Biochemist: The target is a K-box domain-containing protein from Quercus lobata, possibly just one domain: MENGFSSPRSESFPAGLRFSLLMMIQHGSKFLKRCSRSVLMMISYREYLKLKARFESLQQTQRNLLGEDLGPLNTNDLERLERQLDSALKQARSTKCRLIL

The starting design is a 93-residue minibinder: GMEEEILEALEEQREFLPKSEDAEEIFEEIKEEHVKELLKFGKEIEEASKKASKKDRRLYKRIFKKAVELVAQWAVIEVHLIVEAKRLFEAAQ

Predicted complex (target, then binder):
Amino acid sequence: MENGFSSPRSESFPAGLRFSLLMMIQHGSKFLKRCSRSVLMMISYREYLKLKARFESLQQTQRNLLGEDLGPLNTNDLERLERQLDSALKQARSTKCRLIL
Amino acid sequence: GMEEEILEALEEQREFLPKSEDAEEIFEEIKEEHVKELLKFGKEIEEASKKASKKDRRLYKRIFKKAVELVAQWAVIEVHLIVEAKRLFEAAQ
Repeated sequence: MENGFSSPRSESFPAGLRFSLLMMIQHGSKFLKRCSRSVLMMISYREYLKLKARFESLQQTQRNLLGEDLGPLNTNDLERLERQLDSALKQARSTKCRLIL
Repeated sequence: GMEEEILEALEEQREFLPKSEDAEEIFEEIKEEHVKELLKFGKEIEEASKKASKKDRRLYKRIFKKAVELVAQWAVIEVHLIVEAKRLFEAAQ
């Protein structure tokens, strides 16, 4: 029953949007590799790989956080979850600041 | 209610979107999916809170509010990453 209302491992996230974004990021490296003829194109490929890794990390963090089974958690587990959220918020705000500037 | 709180947090982030003609459309798609996910998470919070101590109920409330804020921050980050990946992909064609 608890897992029937969206197990973290099966359907916690909208699969369609994340799958489409992941496929776009994954397949882009093939095109950049074919077109890389200069230092500028190699820099673009390297930046693309960084973007891919960042996006995949965000997806994994979101799946872990929102997919947590809350039923068996005791107070200590909840306090740990809150600390994880605080850490993730600090990192997200820092990342957002860098992207906007 | 819960949905209004989620929508308000996401809408507060709109001013931080990249200056790209696709940014608004991408954000709307991401927002729609994140609202669904947060509503599901919020329902799980409410169910768990029913059996919880007074201390743990306050903890659950804080956890939900922080999760909403985090997803709102992630949505902006995701739009920036998608727009940049699209730009690099199009430049390679």

How does it sit?

Structural biologist: Mainly through its third helix, which lies along target helices, covering leucines and forming salt bridges to target E79, E82 and D86. All structures and binding changes here are computed, not measured.

Biochemist: Take binder changes I30M, L38F and F89S. Only F89 has a steady partner, target F31. Does this mutant bind better than the baseline, our best design so far?

Structural biologist: No, predicted binding is about the same. The pose shifts and none of the three makes steady contact, so the F31 contact seems dispensable.

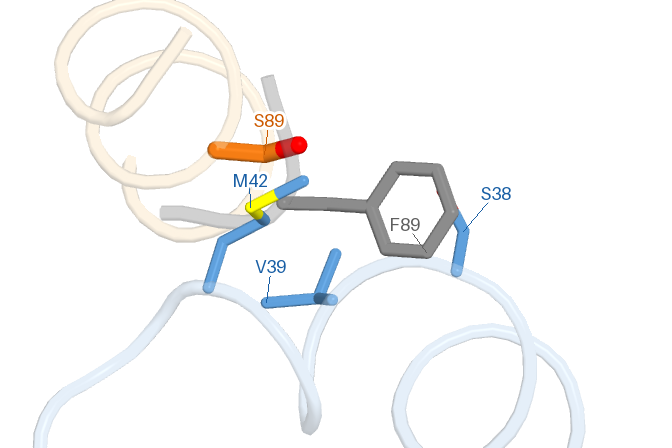
F89S near target S38, V39 and M42, with the old binder overlaid on the new pose: old side chain gray, new orange, target blue. Only one of the repeated predictions is pictured each time, with dashes for its possible hydrogen bonds; the text counts only contacts that most of the models share.

Biochemist: Tell me whether R62L, I63E and L88Y leave binding better or worse. R62 pairs with target E82, I63 contacts target L78, L81, E82 and L85, and L88 meets target S44.

Structural biologist: Far worse in the prediction, with no reliable pose. Placing a charge among leucines while removing a salt bridge could explain it, though no change is isolated.

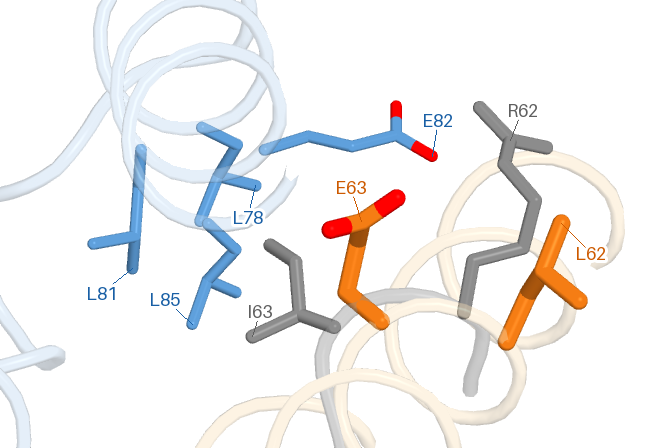
I63E and R62L overlaid on the earlier pose, beside target L78, L81, E82 and L85.

Biochemist: Do K55W, R62K and L81I improve complementarity? K55 and R62 pair with target E79 and E82; binder L81 touches target F55.

Structural biologist: No, computed binding is essentially unchanged. Both salt bridges go, while I81 adds target L51 and R54, perhaps compensating.

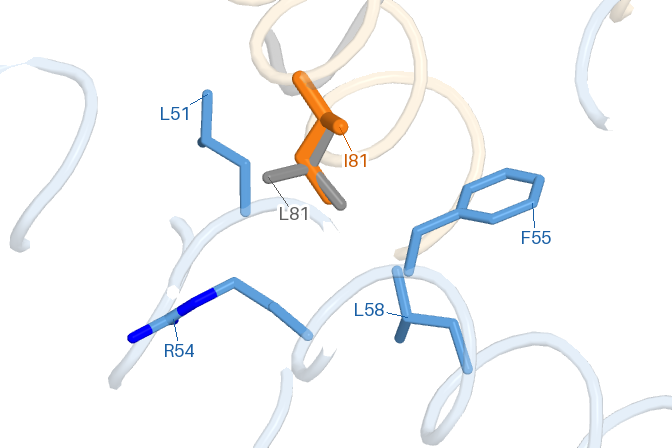
L81I with target L51, R54, F55 and L58.

Biochemist: Are E33V, E44M and L59I bad news? E33 touches target P14, E44 grazes target L66, E68 and L70, and L59 covers target L78 and E79.

Structural biologist: The modelled news is neutral. In a shifted pose, V33 loses contact and I59 keeps only target L78. M44 settles against target L66 and L70, but binder I45 leaves the latter, suggesting an even trade.

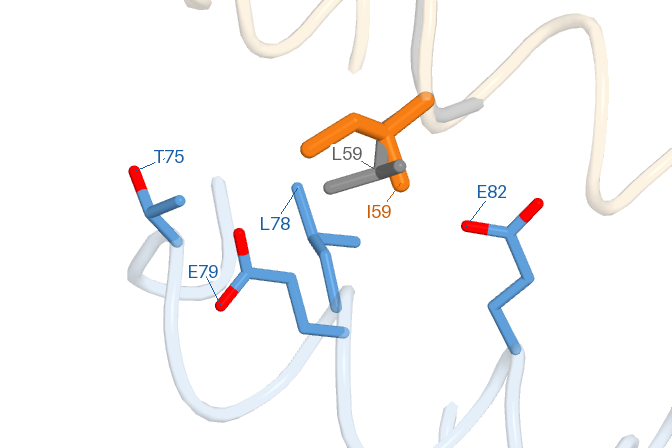
L59I near target L78 and E79, with the old binder overlaid on the new pose.

Biochemist: Do E37P, K55S and L88F loosen the hold? E37 and K55 form salt bridges with target R18 and E79, and L88 contacts target S44.

Structural biologist: No, the predicted hold is similar. Both bridges vanish and F88 only brushes target L32 and S44, so those charge pairs look optional.

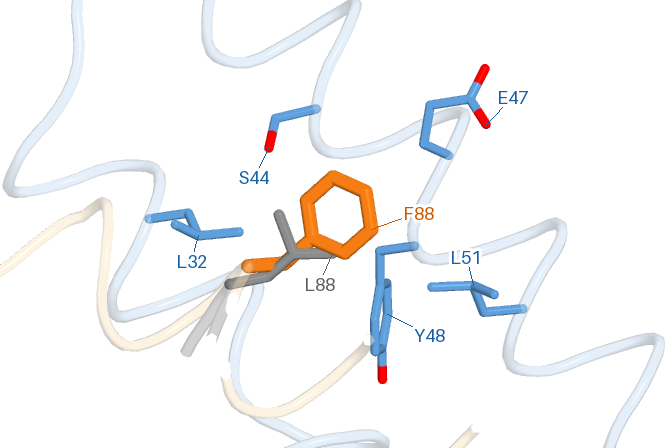
L88F with target L32, S44 and Y48.

Biochemist: Do F16M, F41A and L88A undermine the baseline? F16 rests on target K96 and I100, F41 on target L66 and L70, and L88 on target S44.

Structural biologist: No, the mutant keeps pace computationally. The pose shifts, M16 retains target I100, and the alanines contribute little contact. The contacts don't explain this tolerance.

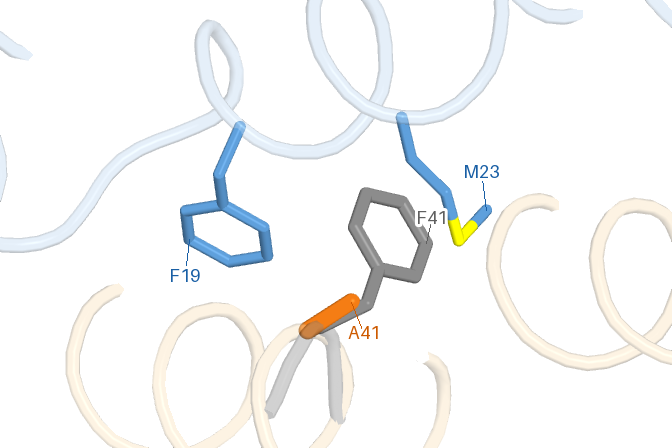
F41A near target F19 and M23, with the old binder overlaid on the new pose.

Biochemist: Is binding better with L38I, A85L and F89L? L38 lacks a steady partner, A85 grazes target L51, and F89 touches target F31.

Structural biologist: Yes, it is predicted to be better, and all three carry forward. I38 brushes target L66, binder L85 reaches target I25, Y48, L51 and K52, and binder L89 meets target G28, L32 and Y48. Added hydrophobic burial probably helps, though the credit is shared.

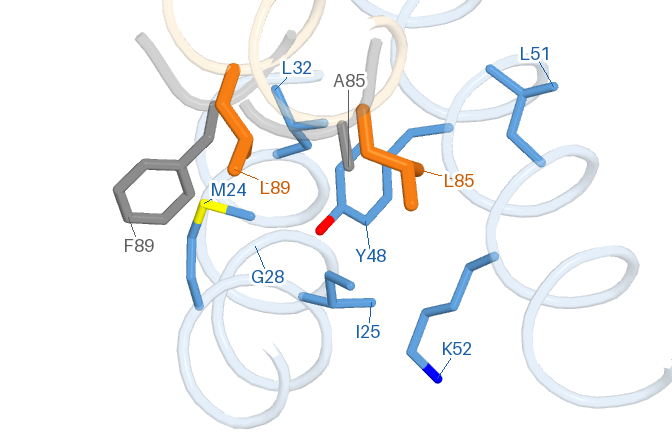
F89L and A85L with target I25, L32, Y48, L51 and K52.

Biochemist: Better or worse with I30T, E44M and E69L? I30 has no steady partner, E44 skims target E68 and L70, and E69 touches target L89 and pairs with target R93.

Structural biologist: Worse, by prediction. T30 gains target L17 and M44 target L70, but the R93 bridge goes, as does binder Q73's hydrogen bond to target K96. These combined losses may outweigh the gains.

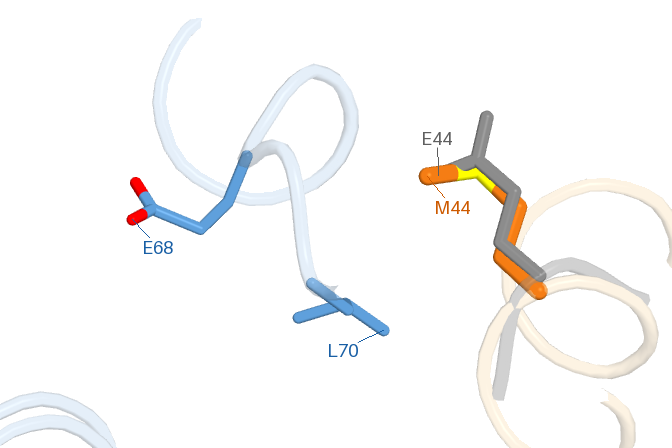
E44M with target E68 and L70.

Biochemist: Do Q73N, W74F and L89F improve the fit? Q73 hydrogen-bonds to target K96, W74 covers target L58, T61, Q62 and L65, and binder L89 meets target G28, L32 and Y48.

Structural biologist: No, modelled binding holds level. N73 keeps the bond, F74 covers target F55, L58, Q59 and Q62, and F89 returns to target F31. Contacts seem mostly redistributed.

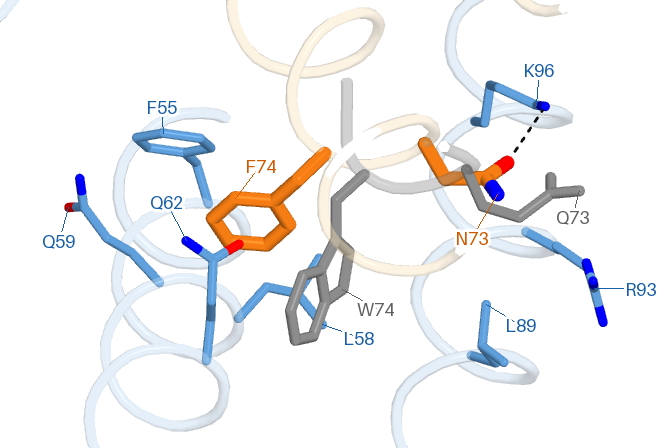
W74F and Q73N with target F55, L58, Q62 and K96.

Biochemist: Are I38L, E69Y and Q93I bad for binding? I38 brushes target L66, E69 contacts target L89 and R93, and Q93 touches target F31.

Structural biologist: No, they're predicted to be neutral. L38 loses contact, I93 keeps target F31, and Y69 only grazes target L89. The R93 bridge appears expendable.

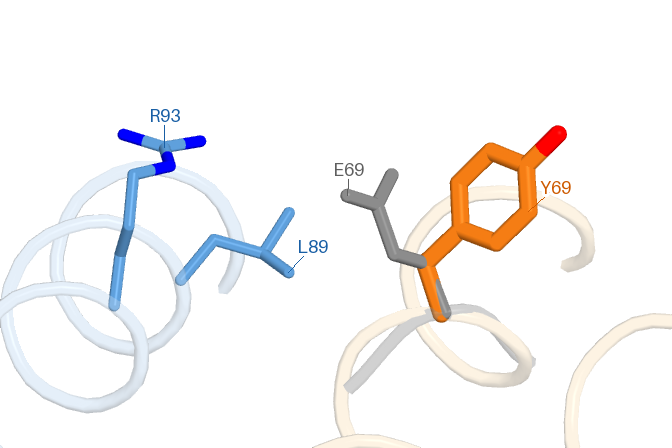
E69Y with target L89 and R93.

Biochemist: Does I77M alone weaken the hold? I77 nestles among target L58, A92, T95, K96 and L99.

Structural biologist: Yes, the computed hold is reduced. M77 keeps all but target K96, which binder V76 also loses. Compact, branched isoleucine probably fits here better than flexible methionine.

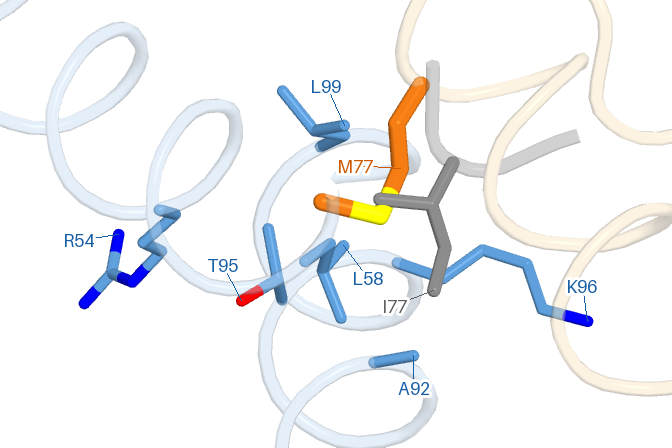
I77M with target L58, A92, T95, K96 and L99.

Biochemist: Does L88E undercut the baseline? L88 now lies against target E47 and Y48.

Structural biologist: Yes, predicted binding falls. E88 only skims target S44 and E47. Since alanine was tolerated in an earlier combination, repulsion from target E47 seems likelier than lost bulk.

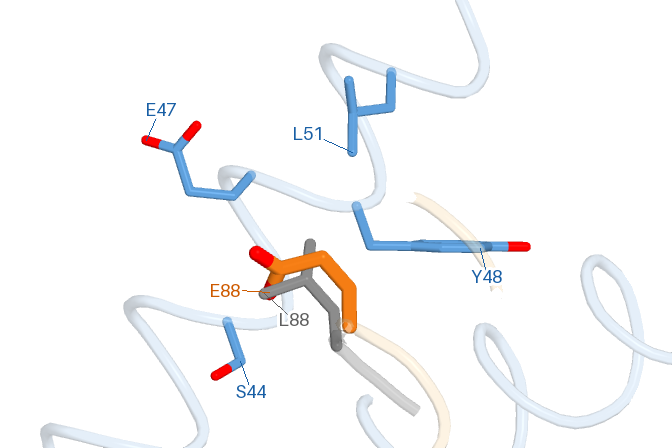
L88E with target S44, E47 and Y48.

Biochemist: Do F41Y, E69L and Q73N give better binding? F41 covers target L66 and L70, E69 contacts target L89 and R93, and Q73 bonds to target K96.

Structural biologist: Yes, the prediction improves, and this becomes the baseline. Y41 keeps both leucines, L69 rests on target L89, and N73 retains the hydrogen bond. That bond was lost in the earlier E69L mutant, so context may matter, but no single change earns the credit.

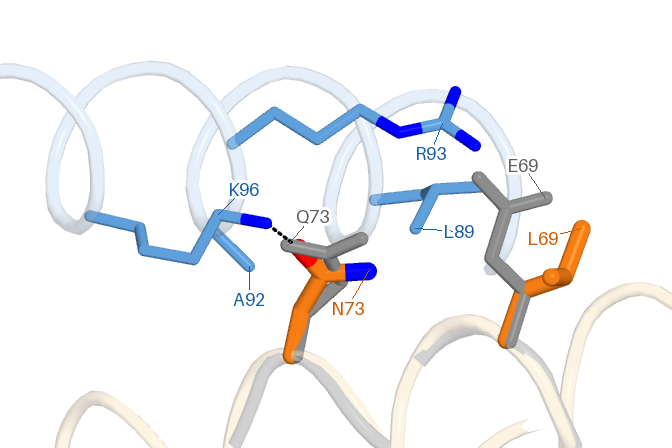
Q73N and E69L with target L89, R93 and K96.

Biochemist: Where do A48S, V71L and E78D leave binding? A48 and V71 graze target L70 and L66, respectively; E78 contacts target F55 and L58 and hydrogen-bonds to target Q59.

Structural biologist: Far worse, as modelled. S48 and L71 remain marginal, while D78 loses the bond and most of its packing. Aspartate may be too short, though the other changes could contribute.

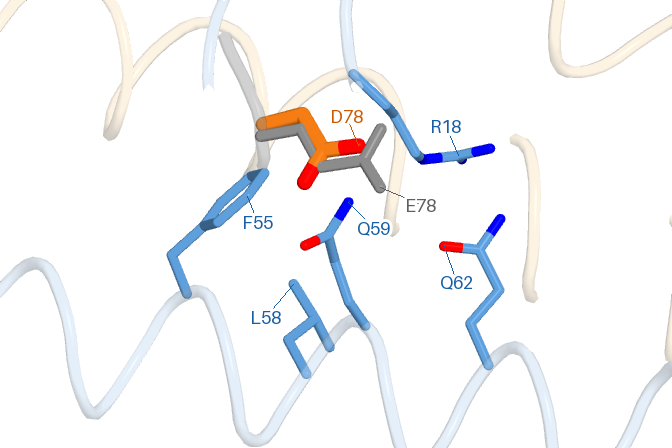
E78D with target F55, L58 and Q59.

Biochemist: Do E33R, L59T and I63V improve complementarity? E33 touches target P14, L59 target L78 and E79, and I63 target L78, L81, E82 and L85.

Structural biologist: No, expected binding is about equal. R33 brushes target Q59 and Q62, T59 keeps target L78, and V63 keeps its other three partners. Position 63 apparently tolerates a smaller hydrophobic residue.

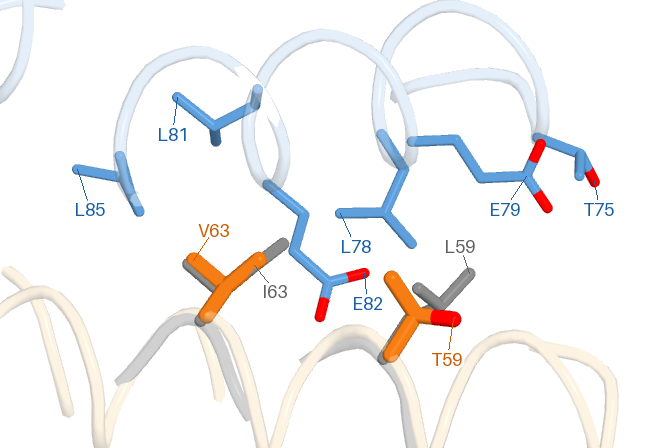
I63V and L59T with target L78, L81, E82 and L85.

Biochemist: Is W74L bad news? W74 spans target L58, T61, Q62, L65 and L66.

Structural biologist: No, good news: predicted binding rises, and the change stays. L74 contacts target F55, L58 and Q62, while binder A48 and Y60 gain target L70 and binder A67 gains target L66. Less bulk may let the helices settle together, even though binder E78 loses its hydrogen bond.

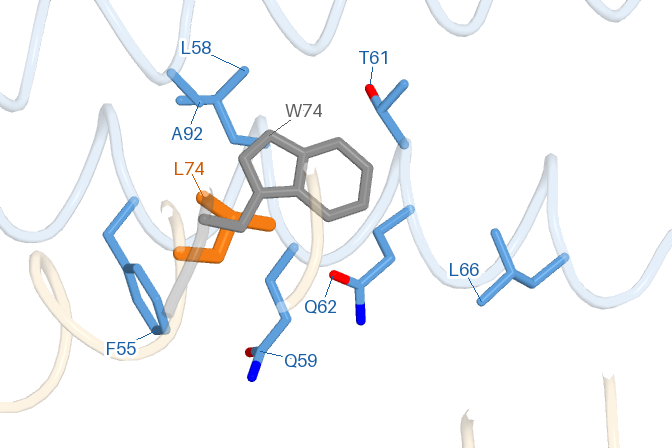
W74L with target F55, L58, Q62 and L66.

Biochemist: Which design is best overall?

Structural biologist: That one, carrying L38I, F41Y, E69L, Q73N, W74L, A85L and F89L. It has a confidently modelled interface and is predicted to bind far better than the start: GMEEEILEALEEQREFLPKSEDAEEIFEEIKEEHVKEILKYGKEIEEASKKASKKDRRLYKRIFKKAVLLVANLAVIEVHLIVELKRLLEAAQ

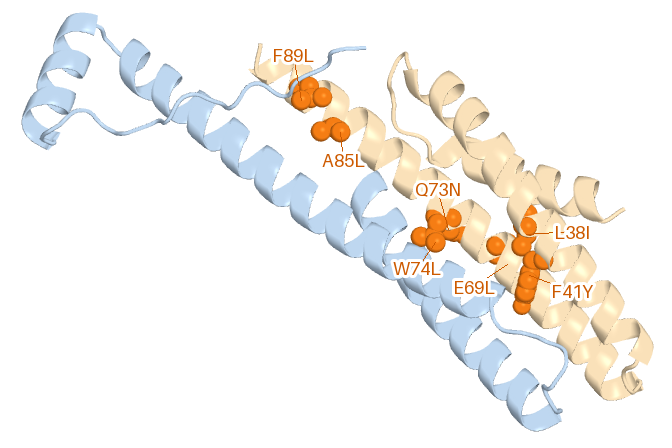
The final complex, target pale blue and binder pale orange, with changed side chains as orange spheres.

Biochemist: What does this target want from a binder?

Structural biologist: The predictions favor a long helix with a mostly aliphatic face. That means isoleucine or valine at binder 63 against target L81 and L85, leucine rather than tryptophan at 74 against target F55 and L58, and isoleucine at 77 beside target A92 and L99. Hydrophobic residues at binder 81, 85 and 88 cover target Y48.

They also favor an amide at binder 73 bonding to target K96. Binder R62 and K66 complement target E82 and D86, although several salt bridges seem optional.

Avoid methionine at binder 77 and glutamate at 88. Glutamate at 63 and aspartate at 78 are also suspect, though each appears only alongside other changes.